Tuning an antibody against a bacterial plasmid stabilization protein

The target is a bacterial plasmid stabilization system protein: MAYRIKKRPQVIRDLIELATYIAENNLEASEQFLRAAEETFQQLAKLPMMGKICQFKNPLLTNIRQQAVKGFRRYLIFYRLSESEIEIVRVLHGSRDLEAILENDLTEDENELS

The starting antibody Fv, with VH and VL each numbered sequentially, is: VH: QVQLQESGPGLVKPSETLSLTCTVSGFSVRGNILHWVRQAPGKGLEWLGVIALRVLKYYNTPFTSRLTISVDTSKNQFSLKLSSVTAADTAVYYCARTSKDYFDHWGQGTLVTVSS VL: EIVLTQSPDFQSVTPKEKVTITCRASQSVSSKLHWYQQKPDQSPKLLIKHASTLESGIPSRFSGSGSGTDFTLTINSLEAEDAATYYCQQDYIFPLTFGQGTKLEIK

Folding the sequences together gives this model.
């Protein structure tokens, strides 16, 4: 049973940044990356538990999963599961400080609520 | 400076395709996040969809089967096609850009009337 | 889809009074809520971004507050030129949605 996909608008900005970086050396690979990202989102809707649970220390990050973009193993999709929904939170290169980036995004959400 | 301007026919017959073009200046369509928003006479704003990098597209749910947004980088333009229109599609159509999370620039809007 | 509900739909106001417009989201949008002003026959104009940050060039009589589900736009001393329709808009999650609008008129 396929989950409904929700995306944060930040995901578009992430994909623009990553595709622009890839295009500096290979424009064709940049276009393939964008198609592969969308294919991976659809695959996650069908198999939402295929991504591994991230091992972060911050308790606000305990429900985050990661999945590499199909064919682009260094580019990671970060997402959360809820009842019948997948929320795509970020798409990031694996070399970045992933916990710090996600912590800032999700901690900022909680602080704004208080 | 940064400008967006909508253009296209102001009158479209029912069941035909509404086609609009947004011409931009002061920035490139290639590196920006571009939207269409509409407003029926006397009504509120309705988001239609977004395009980025020619291929990143998301359409509001009611429009997924009728709406196509596309980019022409050589002309620095992006466009809207809405098929099978009815009187309910009569509205002012705006093109707009988001910088981060908000619409920072809007076109002037163009009224499209769907009438026989 | 996140529904934004504004209150009131319409208000007739006296110059120099304080005006408060509310926007309630059907689920949390964090601080991803923005306010626009639209005068007749004009395109929308950004007033407040990220719930509370005043856009450059906007008079300081405008302010915004709130987070999560309940947001407020305040005009501390209404001027005649503030007669317009005001919209809240969220970009926490696609699809982007607007409130239904609040029309302010001068008495």
């Amino acid at each position: 049973m396929a989950y409904r996909i929700k995306k944060r608008p930040q995901v578009i900005r992430d994909l623009i940044e990553l595709a622009t970086y890839i295009a500096e050396n290979n424009l064709e690979a940049s276009e393939q990356f964008l198609r592969a990202a969308e294919e991976t989102f659809q695959q996650l809707a069908k198999l939402p538990m295929m991504g591994k649970i991230c091992q972060f220390k911050n308790p606000l990050l305990t429900n985050i999963r990661q999945q590499a973009v199909k064919g682009f193993r260094r580019y990671l999709i970060f997402y959360r599961l809820s009842e019948s929904e997948i929320e795509i939170v970020r798409v990031l290169h694996g070399s970045r400080d992933l916990e710090a980036i996600l912590e800032n995004d999700l901690t900022e959400d909680e602080n704004e609520l208080s | 400076q940064v400008q967006l301007q909508e253009s296209g026919p102001g009158l479209v017959k029912p069941s035909e395709t509404l086609s609009l073009t947004c011409t931009v200046s002061g920035f490139s369509v290639r590196g920006n996040i571009l939207h269409w928003v509409r407003q029926a006479p006397g009504k509120g704003l309705e988001w239609l969809g977004v395009i980025a990098l020619r291929v990143l597209k998301y359409y509001n749910t009611p429009f997924t089967s009728r709406l196509t947004i596309s980019v022409d980088t050589s002309k620095n333009q992006f466009s809207l096609k809405l098929s099978s229109v009815t009187a309910a599609d009569t509205a002012v159509y705006y093109c707009a850009r988001t910088s981060k999370d908000y619409f920072d620039h809007w076109g002037q809007g163009t009224l499209v009337t769907v009438s026989s | 889809e996140i529904v934004l509900t504004q209150s009131p739909d319409f208000q007739s106001v006296t110059p120099k009074e304080k005006v408060t417009i509310t926007c309630r989201a059907s689920q949390s949008v964090s601080s991803k809520l923005h306010w626009y002003q639209q005068k007749p026959d004009q395109s929308p104009k950004l007033l407040i971004k990220h719930a509370s940050t005043l856009e450059s060039g906007i008079p300081s009589r405008f302010s915004g507050s709130g987070s999560g589900t309940d947001f407020t736009l305040t005009i501390n001393s209404l001027e005649a030129e503030d007669a317009a329709t005001y919209y809240c808009q969220q970009d926490y999650i696609f699809p982007l949605t607007f409130g239904q609008g609040t029309k302010l008129e001068i008495k």

All structures and binding outcomes here are computed predictions, and none has been measured in an experiment.

What does VL Asp91Asn do in CDR-L3? Predicted binding is unchanged, so the starting design remains the template, the design on which each new mutation is made. The neutral amide sits more snugly against target Pro9 than the aspartate does, but VH Asp101 loses its salt bridge to target Arg13. The gain and loss may cancel.

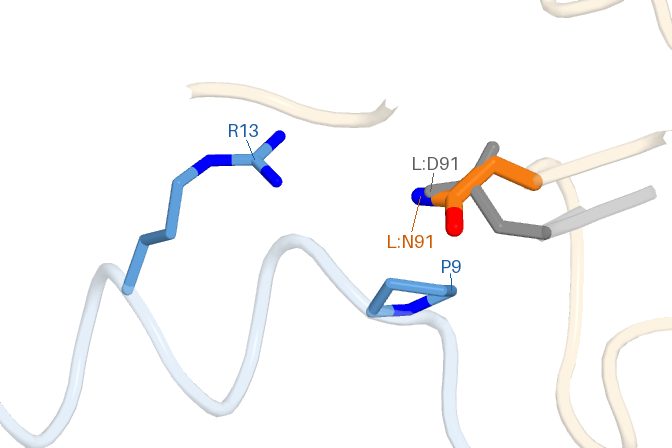
VL Asp91Asn, with the old side chain in gray, the new one in orange, and target Pro9 and Arg13 in blue. These views use one predicted model apiece and draw its polar contacts as dashes; the text counts only contacts that most of the models share.

Does VL Ala51Asn make a difference in CDR-L2? The variant comes out level with the template. Neither alanine nor the larger, polar asparagine keeps in contact with the target, so the added amide appears to have no partner there.

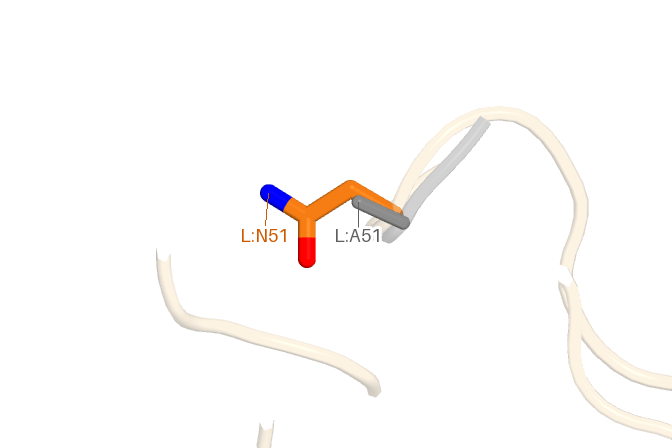
VL Ala51Asn, with no target residue near enough to show.

How does VL Phe94Tyr fare in CDR-L3? It is expected neither to help nor to hurt. Tyrosine keeps the backbone hydrogen bond to target Lys7 and the contacts with target Pro9 and Ile12. It no longer rests against Lys7, and VH Tyr58 lets go of target Lys7 and Ile12, apparently at little cost.

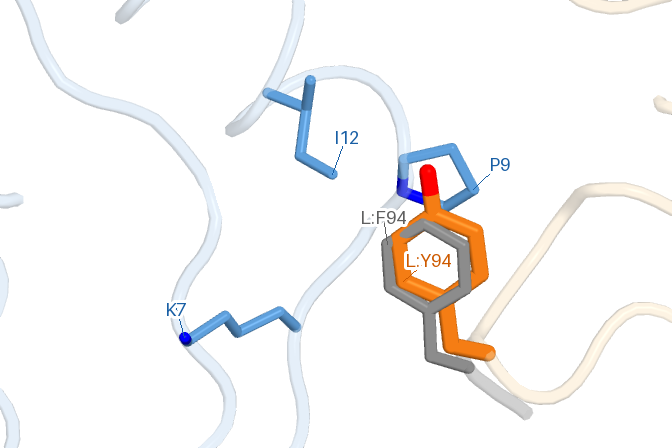
VL Phe94Tyr beside target Lys7, Pro9 and Ile12.

What happens with VH Leu53Pro in CDR-H2? Predicted binding is sharply reduced. Leucine lies against target Ile16 and Leu34, hydrophobic residues on the helices, whereas the proline variant cannot be placed reliably on the target. Proline has less reach and restricts the backbone, so it may both uncover this patch and distort the loop.

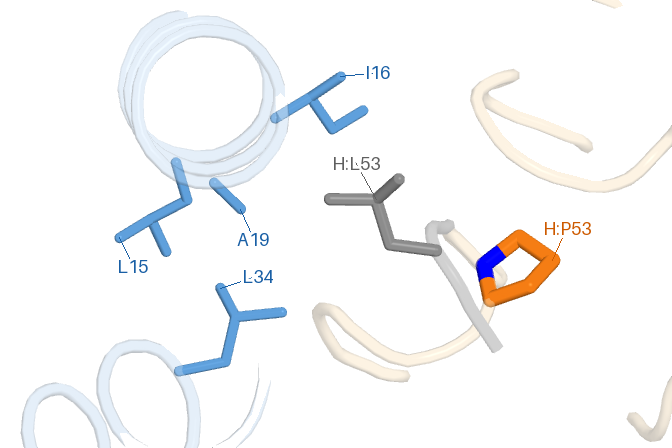
VH Leu53Pro with target Leu15, Ile16, Ala19 and Leu34.

Does VL Ser30Asp matter in CDR-L1? Predicted binding stays about the same. Serine touches target Asp109, while aspartate only grazes target Asp105, and VH Tyr58 loses contact with target Lys7. A negative charge seems a poor match for this acidic stretch, yet no clear penalty appears.

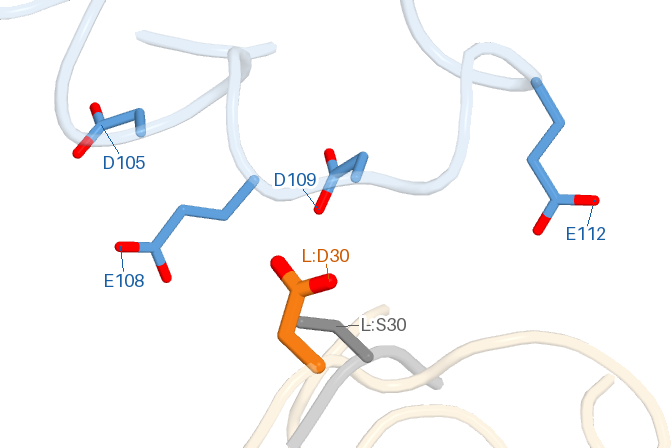
VL Ser30Asp near target Asp105, Glu108, Asp109 and Glu112.

What about a ring at that position, with VL Ser30Tyr? This variant also ties with the template in the prediction. Tyrosine meets target Asp109 just as serine does, and its extra bulk finds no new partner.

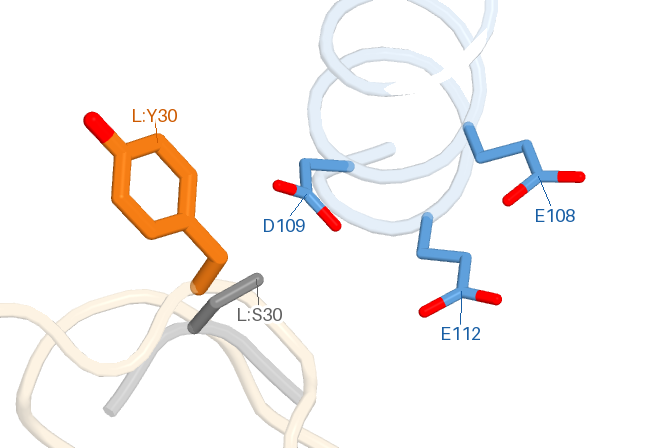
VL Ser30Tyr near target Glu108, Asp109 and Glu112.

How does VH Val55Lys affect CDR-H2? By the model, the variant is about as likely to bind as the template. Valine's hydrophobic contact with target Leu34 disappears, and lysine brings a positive charge close to target Arg35. Both changes look unfavorable, so the contacts alone do not explain the tie.

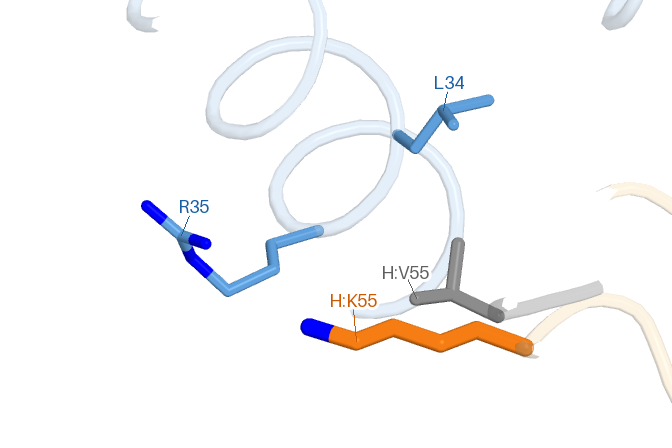
VH Val55Lys with target Leu34 and Arg35.

And the opposite charge, VH Val55Asp? It comes out ahead in the prediction and becomes the template. The contacts offer no direct explanation: aspartate gives up valine's hold on target Leu34 without finding a stable partner, and VH Leu53 slips off Leu34 too. Since lysine here lies near target Arg35, a negative charge may simply suit the neighborhood better. That is an inference, and the tolerance of lysine suggests charge is only part of the story.

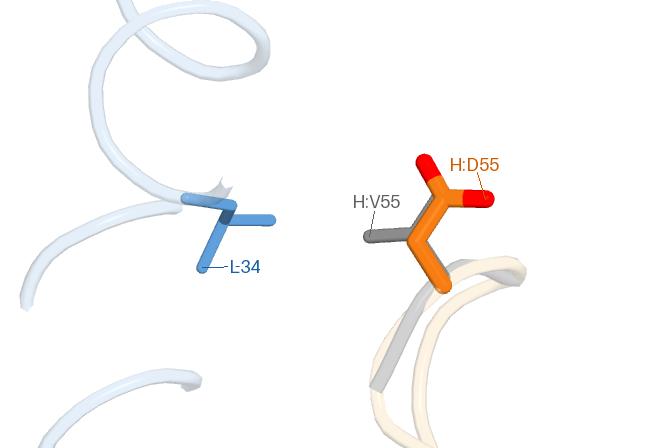
VH Val55Asp beside target Leu34.

What does VL Ile93Phe do in CDR-L3? It falls far behind the new template in the prediction. Isoleucine lies across target Lys6, Lys7 and Glu87, all on strands, and phenylalanine trades Lys7 for target Arg8. Next door, VL Phe94 loses its backbone hydrogen bond and packing with Lys7, while VH Val50 parts from target Ile12.

There are gains too, a hydrogen bond from VL Ser30 to target Glu108 and a salt bridge from VL Asp91 to target Arg13, but they evidently do not compensate. One reading is that the bulky ring pries the loop away from the target's strand.

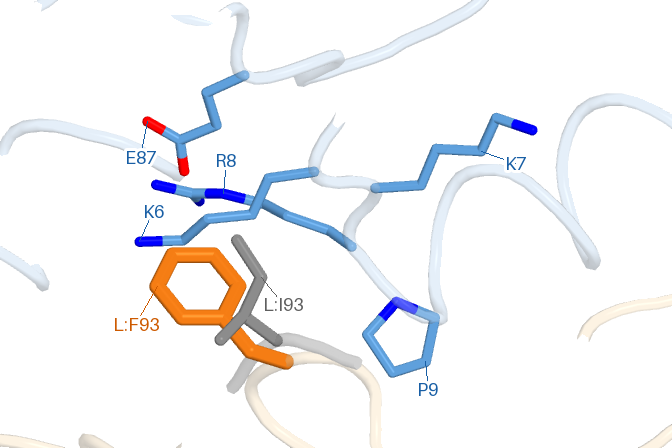
VL Ile93Phe with target Lys6, Lys7, Arg8, Pro9 and Glu87.

How does the neighboring mutation, VL Phe94Ile, turn out? Predicted binding is improved, and this variant takes over as the template. Isoleucine sheds the ring's packing against target Lys7 but preserves the backbone hydrogen bond to it, along with the contacts to target Pro9 and Ile12. Elsewhere, VH Asp55 now touches target Leu34, though it also nears the like charge of target Glu31. A compact aliphatic side chain may fit the nonpolar surface of Pro9 and Ile12 better than either aromatic ring.

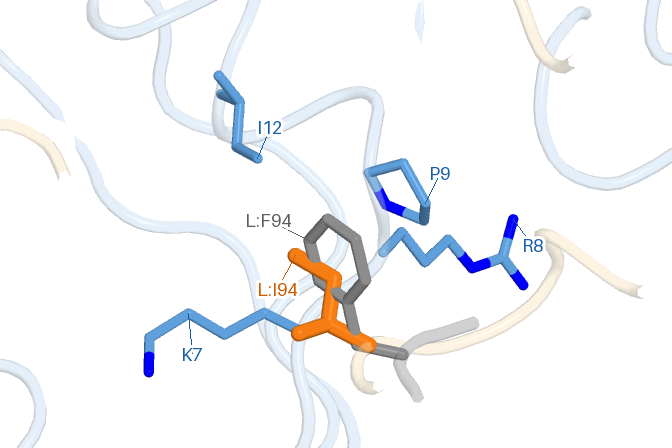
VL Phe94Ile with target Lys7, Arg8, Pro9 and Ile12.

What if a side chain is removed, as in VL Ser30Gly? Predicted binding is unchanged. In this template serine only brushes target Glu108, and glycine is similarly loose against target Glu112, while VH Leu56 picks up target Ile12. With aspartate, tyrosine and glycine all tolerated, VL position 30 seems to contribute little.

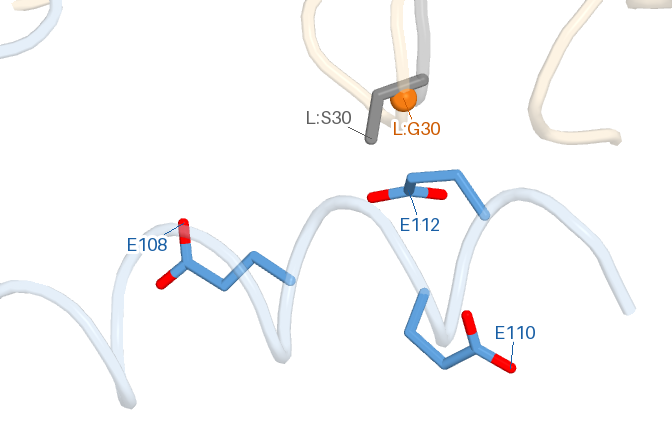
VL Ser30Gly near target Glu108, Glu110 and Glu112.

Does moving a branch point with VL Ile94Leu change anything? The prediction is a draw. Leucine reproduces the backbone bond to target Lys7 and the contacts with target Pro9 and Ile12, and VL Ile93 regains its touch on Lys7. Size and aliphatic character appear to count for more here than exact shape.

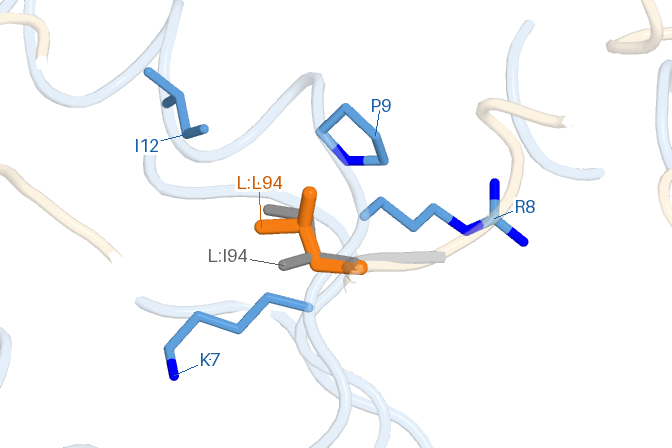
VL Ile94Leu with target Lys7, Arg8, Pro9 and Ile12.

What comes of VH Gly31Trp in CDR-H1? The variant is much less likely to bind, by the model. Glycine skims target Ile16, and tryptophan manages only a glancing contact with target Thr20. The antibody shifts on the target, and VH Asp55 moves away from target Leu34 and Glu31. There is probably no room for so large a ring in the template's arrangement.

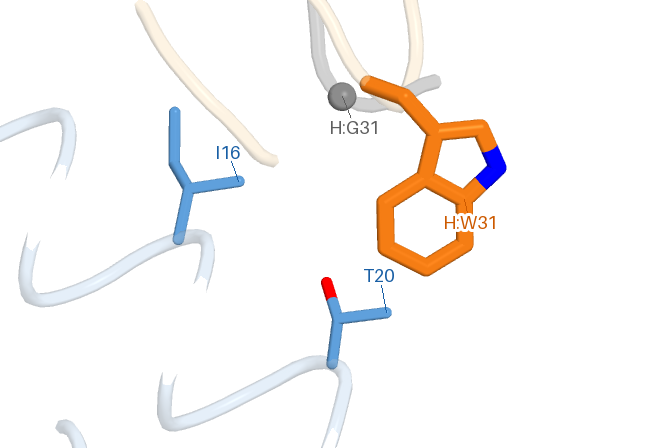
VH Gly31Trp beside target Ile16 and Thr20.

What is the effect of dropping a hydroxyl from CDR-L3 with VL Tyr92Phe? Predicted binding holds steady. The hydrogen bond to target Arg8 goes, but the ring still lies against that arginine and also reaches target Asp109. VH Leu56 adds a contact with target Ile12. The hydroxyl therefore looks dispensable.

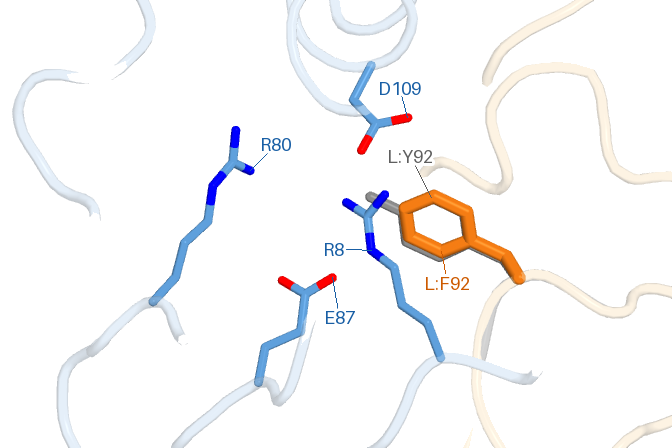
VL Tyr92Phe with target Arg8, Arg80, Glu87 and Asp109.

And replacing the ring itself, with VL Tyr92Leu? That is expected to hurt. Tyrosine's hydrogen bond and close fit with target Arg8 give way to faint contacts with target Lys7, Arg8 and Pro9. Taken with the phenylalanine variant, this suggests that the flat aromatic face matters, as such faces are good partners for arginine's planar, positively charged group.

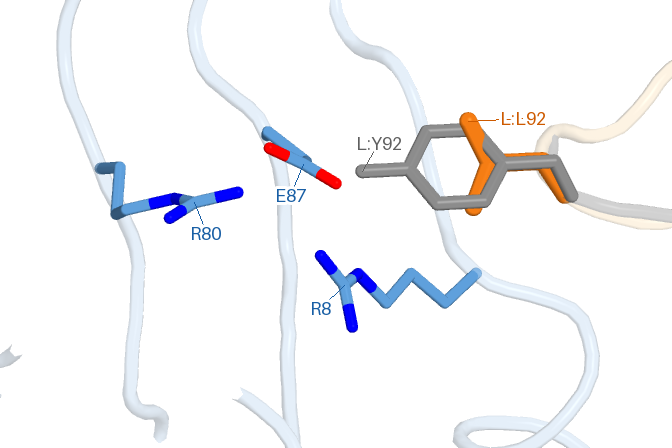
VL Tyr92Leu with target Arg8, Arg80 and Glu87.

How does a charge reversal, VL Asp91Lys, play out? It comes out far behind in the prediction. Aspartate makes only light contact with target Pro9, and the lysine variant yields no trustworthy complex to inspect. Since neutral asparagine is tolerated in the starting design, losing the acid is unlikely to be the whole cause. Lysine's length, or repulsion from nearby target Arg13, is a more plausible one.

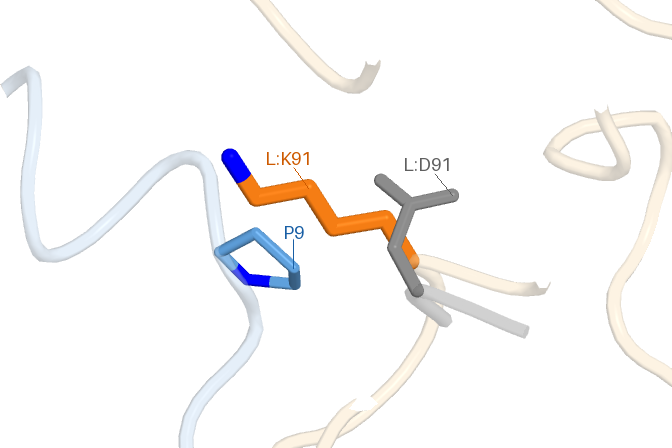
VL Asp91Lys beside target Pro9.

What does VH Leu53His bring to CDR-H2? It is expected to help, and the variant becomes the template. Histidine covers target Ile16 and Leu34 as leucine does, so the differences lie around it. VH Asp55 meets target Arg35 and leaves the like charge of target Glu31, VH Leu56 reaches target Ile12, and VH Tyr58 forms a hydrogen bond to target Glu38. VH Ile33 does lose target Ile16. The flat, partly polar ring may let the whole loop settle more favorably against the helices.

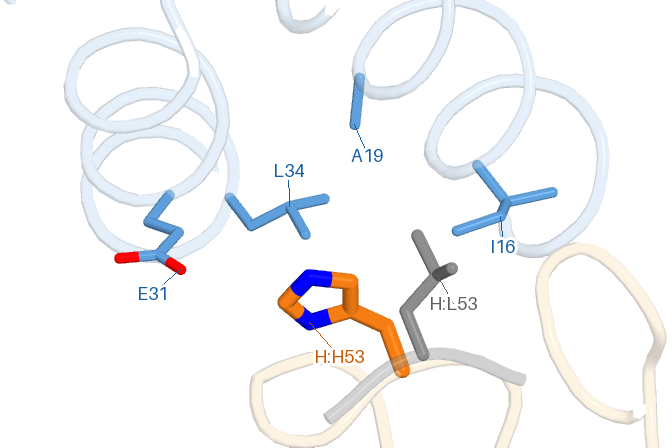
VH Leu53His with target Ile16, Ala19, Glu31 and Leu34.

How does VL Ile93Phe behave on this template? Predicted binding is unchanged, so isoleucine stays. Phenylalanine keeps the contacts with target Lys6 and Glu87 and adds target Arg8, this time without breaking the neighboring backbone bond. The smaller VL Ile94 may leave room for the ring, but VH His53 has also arrived since the earlier attempt, so neither can be credited alone.

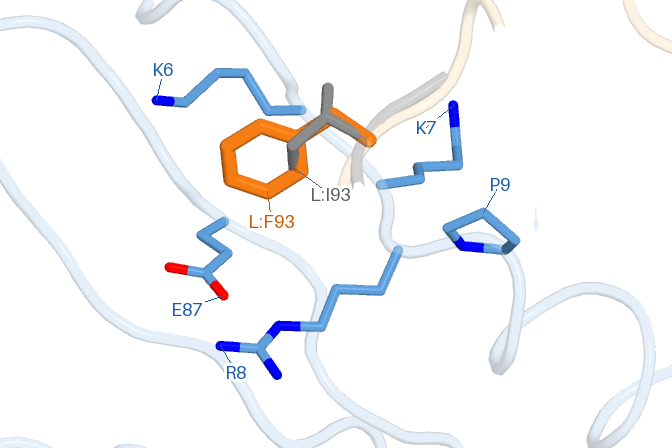
VL Ile93Phe among target Lys6, Lys7, Arg8, Pro9 and Glu87.

The best design overall carries VH Leu53His + VH Val55Asp + VL Phe94Ile. It comes out far ahead of the starting design in the prediction, with a confidently modelled interface.

Its sequence is: VH: QVQLQESGPGLVKPSETLSLTCTVSGFSVRGNILHWVRQAPGKGLEWLGVIAHRDLKYYNTPFTSRLTISVDTSKNQFSLKLSSVTAADTAVYYCARTSKDYFDHWGQGTLVTVSS VL: EIVLTQSPDFQSVTPKEKVTITCRASQSVSSKLHWYQQKPDQSPKLLIKHASTLESGIPSRFSGSGSGTDFTLTINSLEAEDAATYYCQQDYIIPLTFGQGTKLEIK

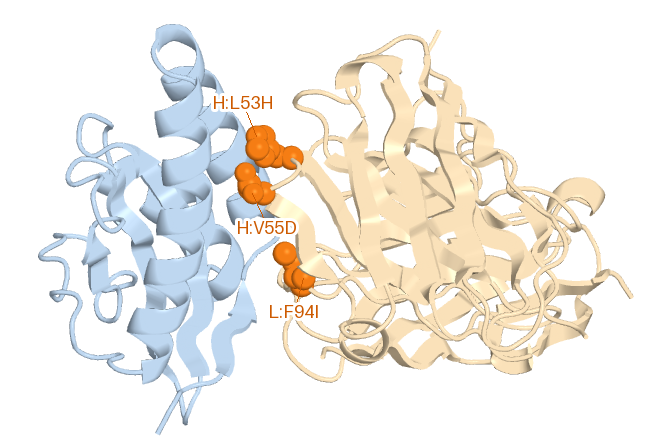
The final complex, with the target in pale blue, the antibody in pale orange, and VH His53, VH Asp55 and VL Ile94 as orange spheres.

What does this target want from a binder? The predictions favor covering its hydrophobic helical patch of Ile12, Leu15, Ile16 and Leu34, chiefly with the nonpolar VH Ile33, Val50, Ala52 and Leu56 and a histidine at VH 53. Polar partners surround that patch. In the final model, VH Arg54 forms a salt bridge with target Glu31, VH Asp55 with target Arg35, and VH Asp101 with target Arg13. The backbone of VH Lys100 also hydrogen bonds to Arg13, as VH Tyr58 does to target Glu38.

In CDR-L3, the predictions favor an aromatic ring at VL 92 against target Arg8, and isoleucine or leucine at VL 94 over target Pro9 and Ile12, with the backbone bond to target Lys7 intact. Isoleucine is the safer choice at VL 93, where the cost of phenylalanine depends on the rest of the design, while VL 30 and 51 accept the changes tried. The choices to avoid, by the model, are proline at VH 53, tryptophan at VH 31, lysine at VL 91 and leucine in place of the ring at VL 92.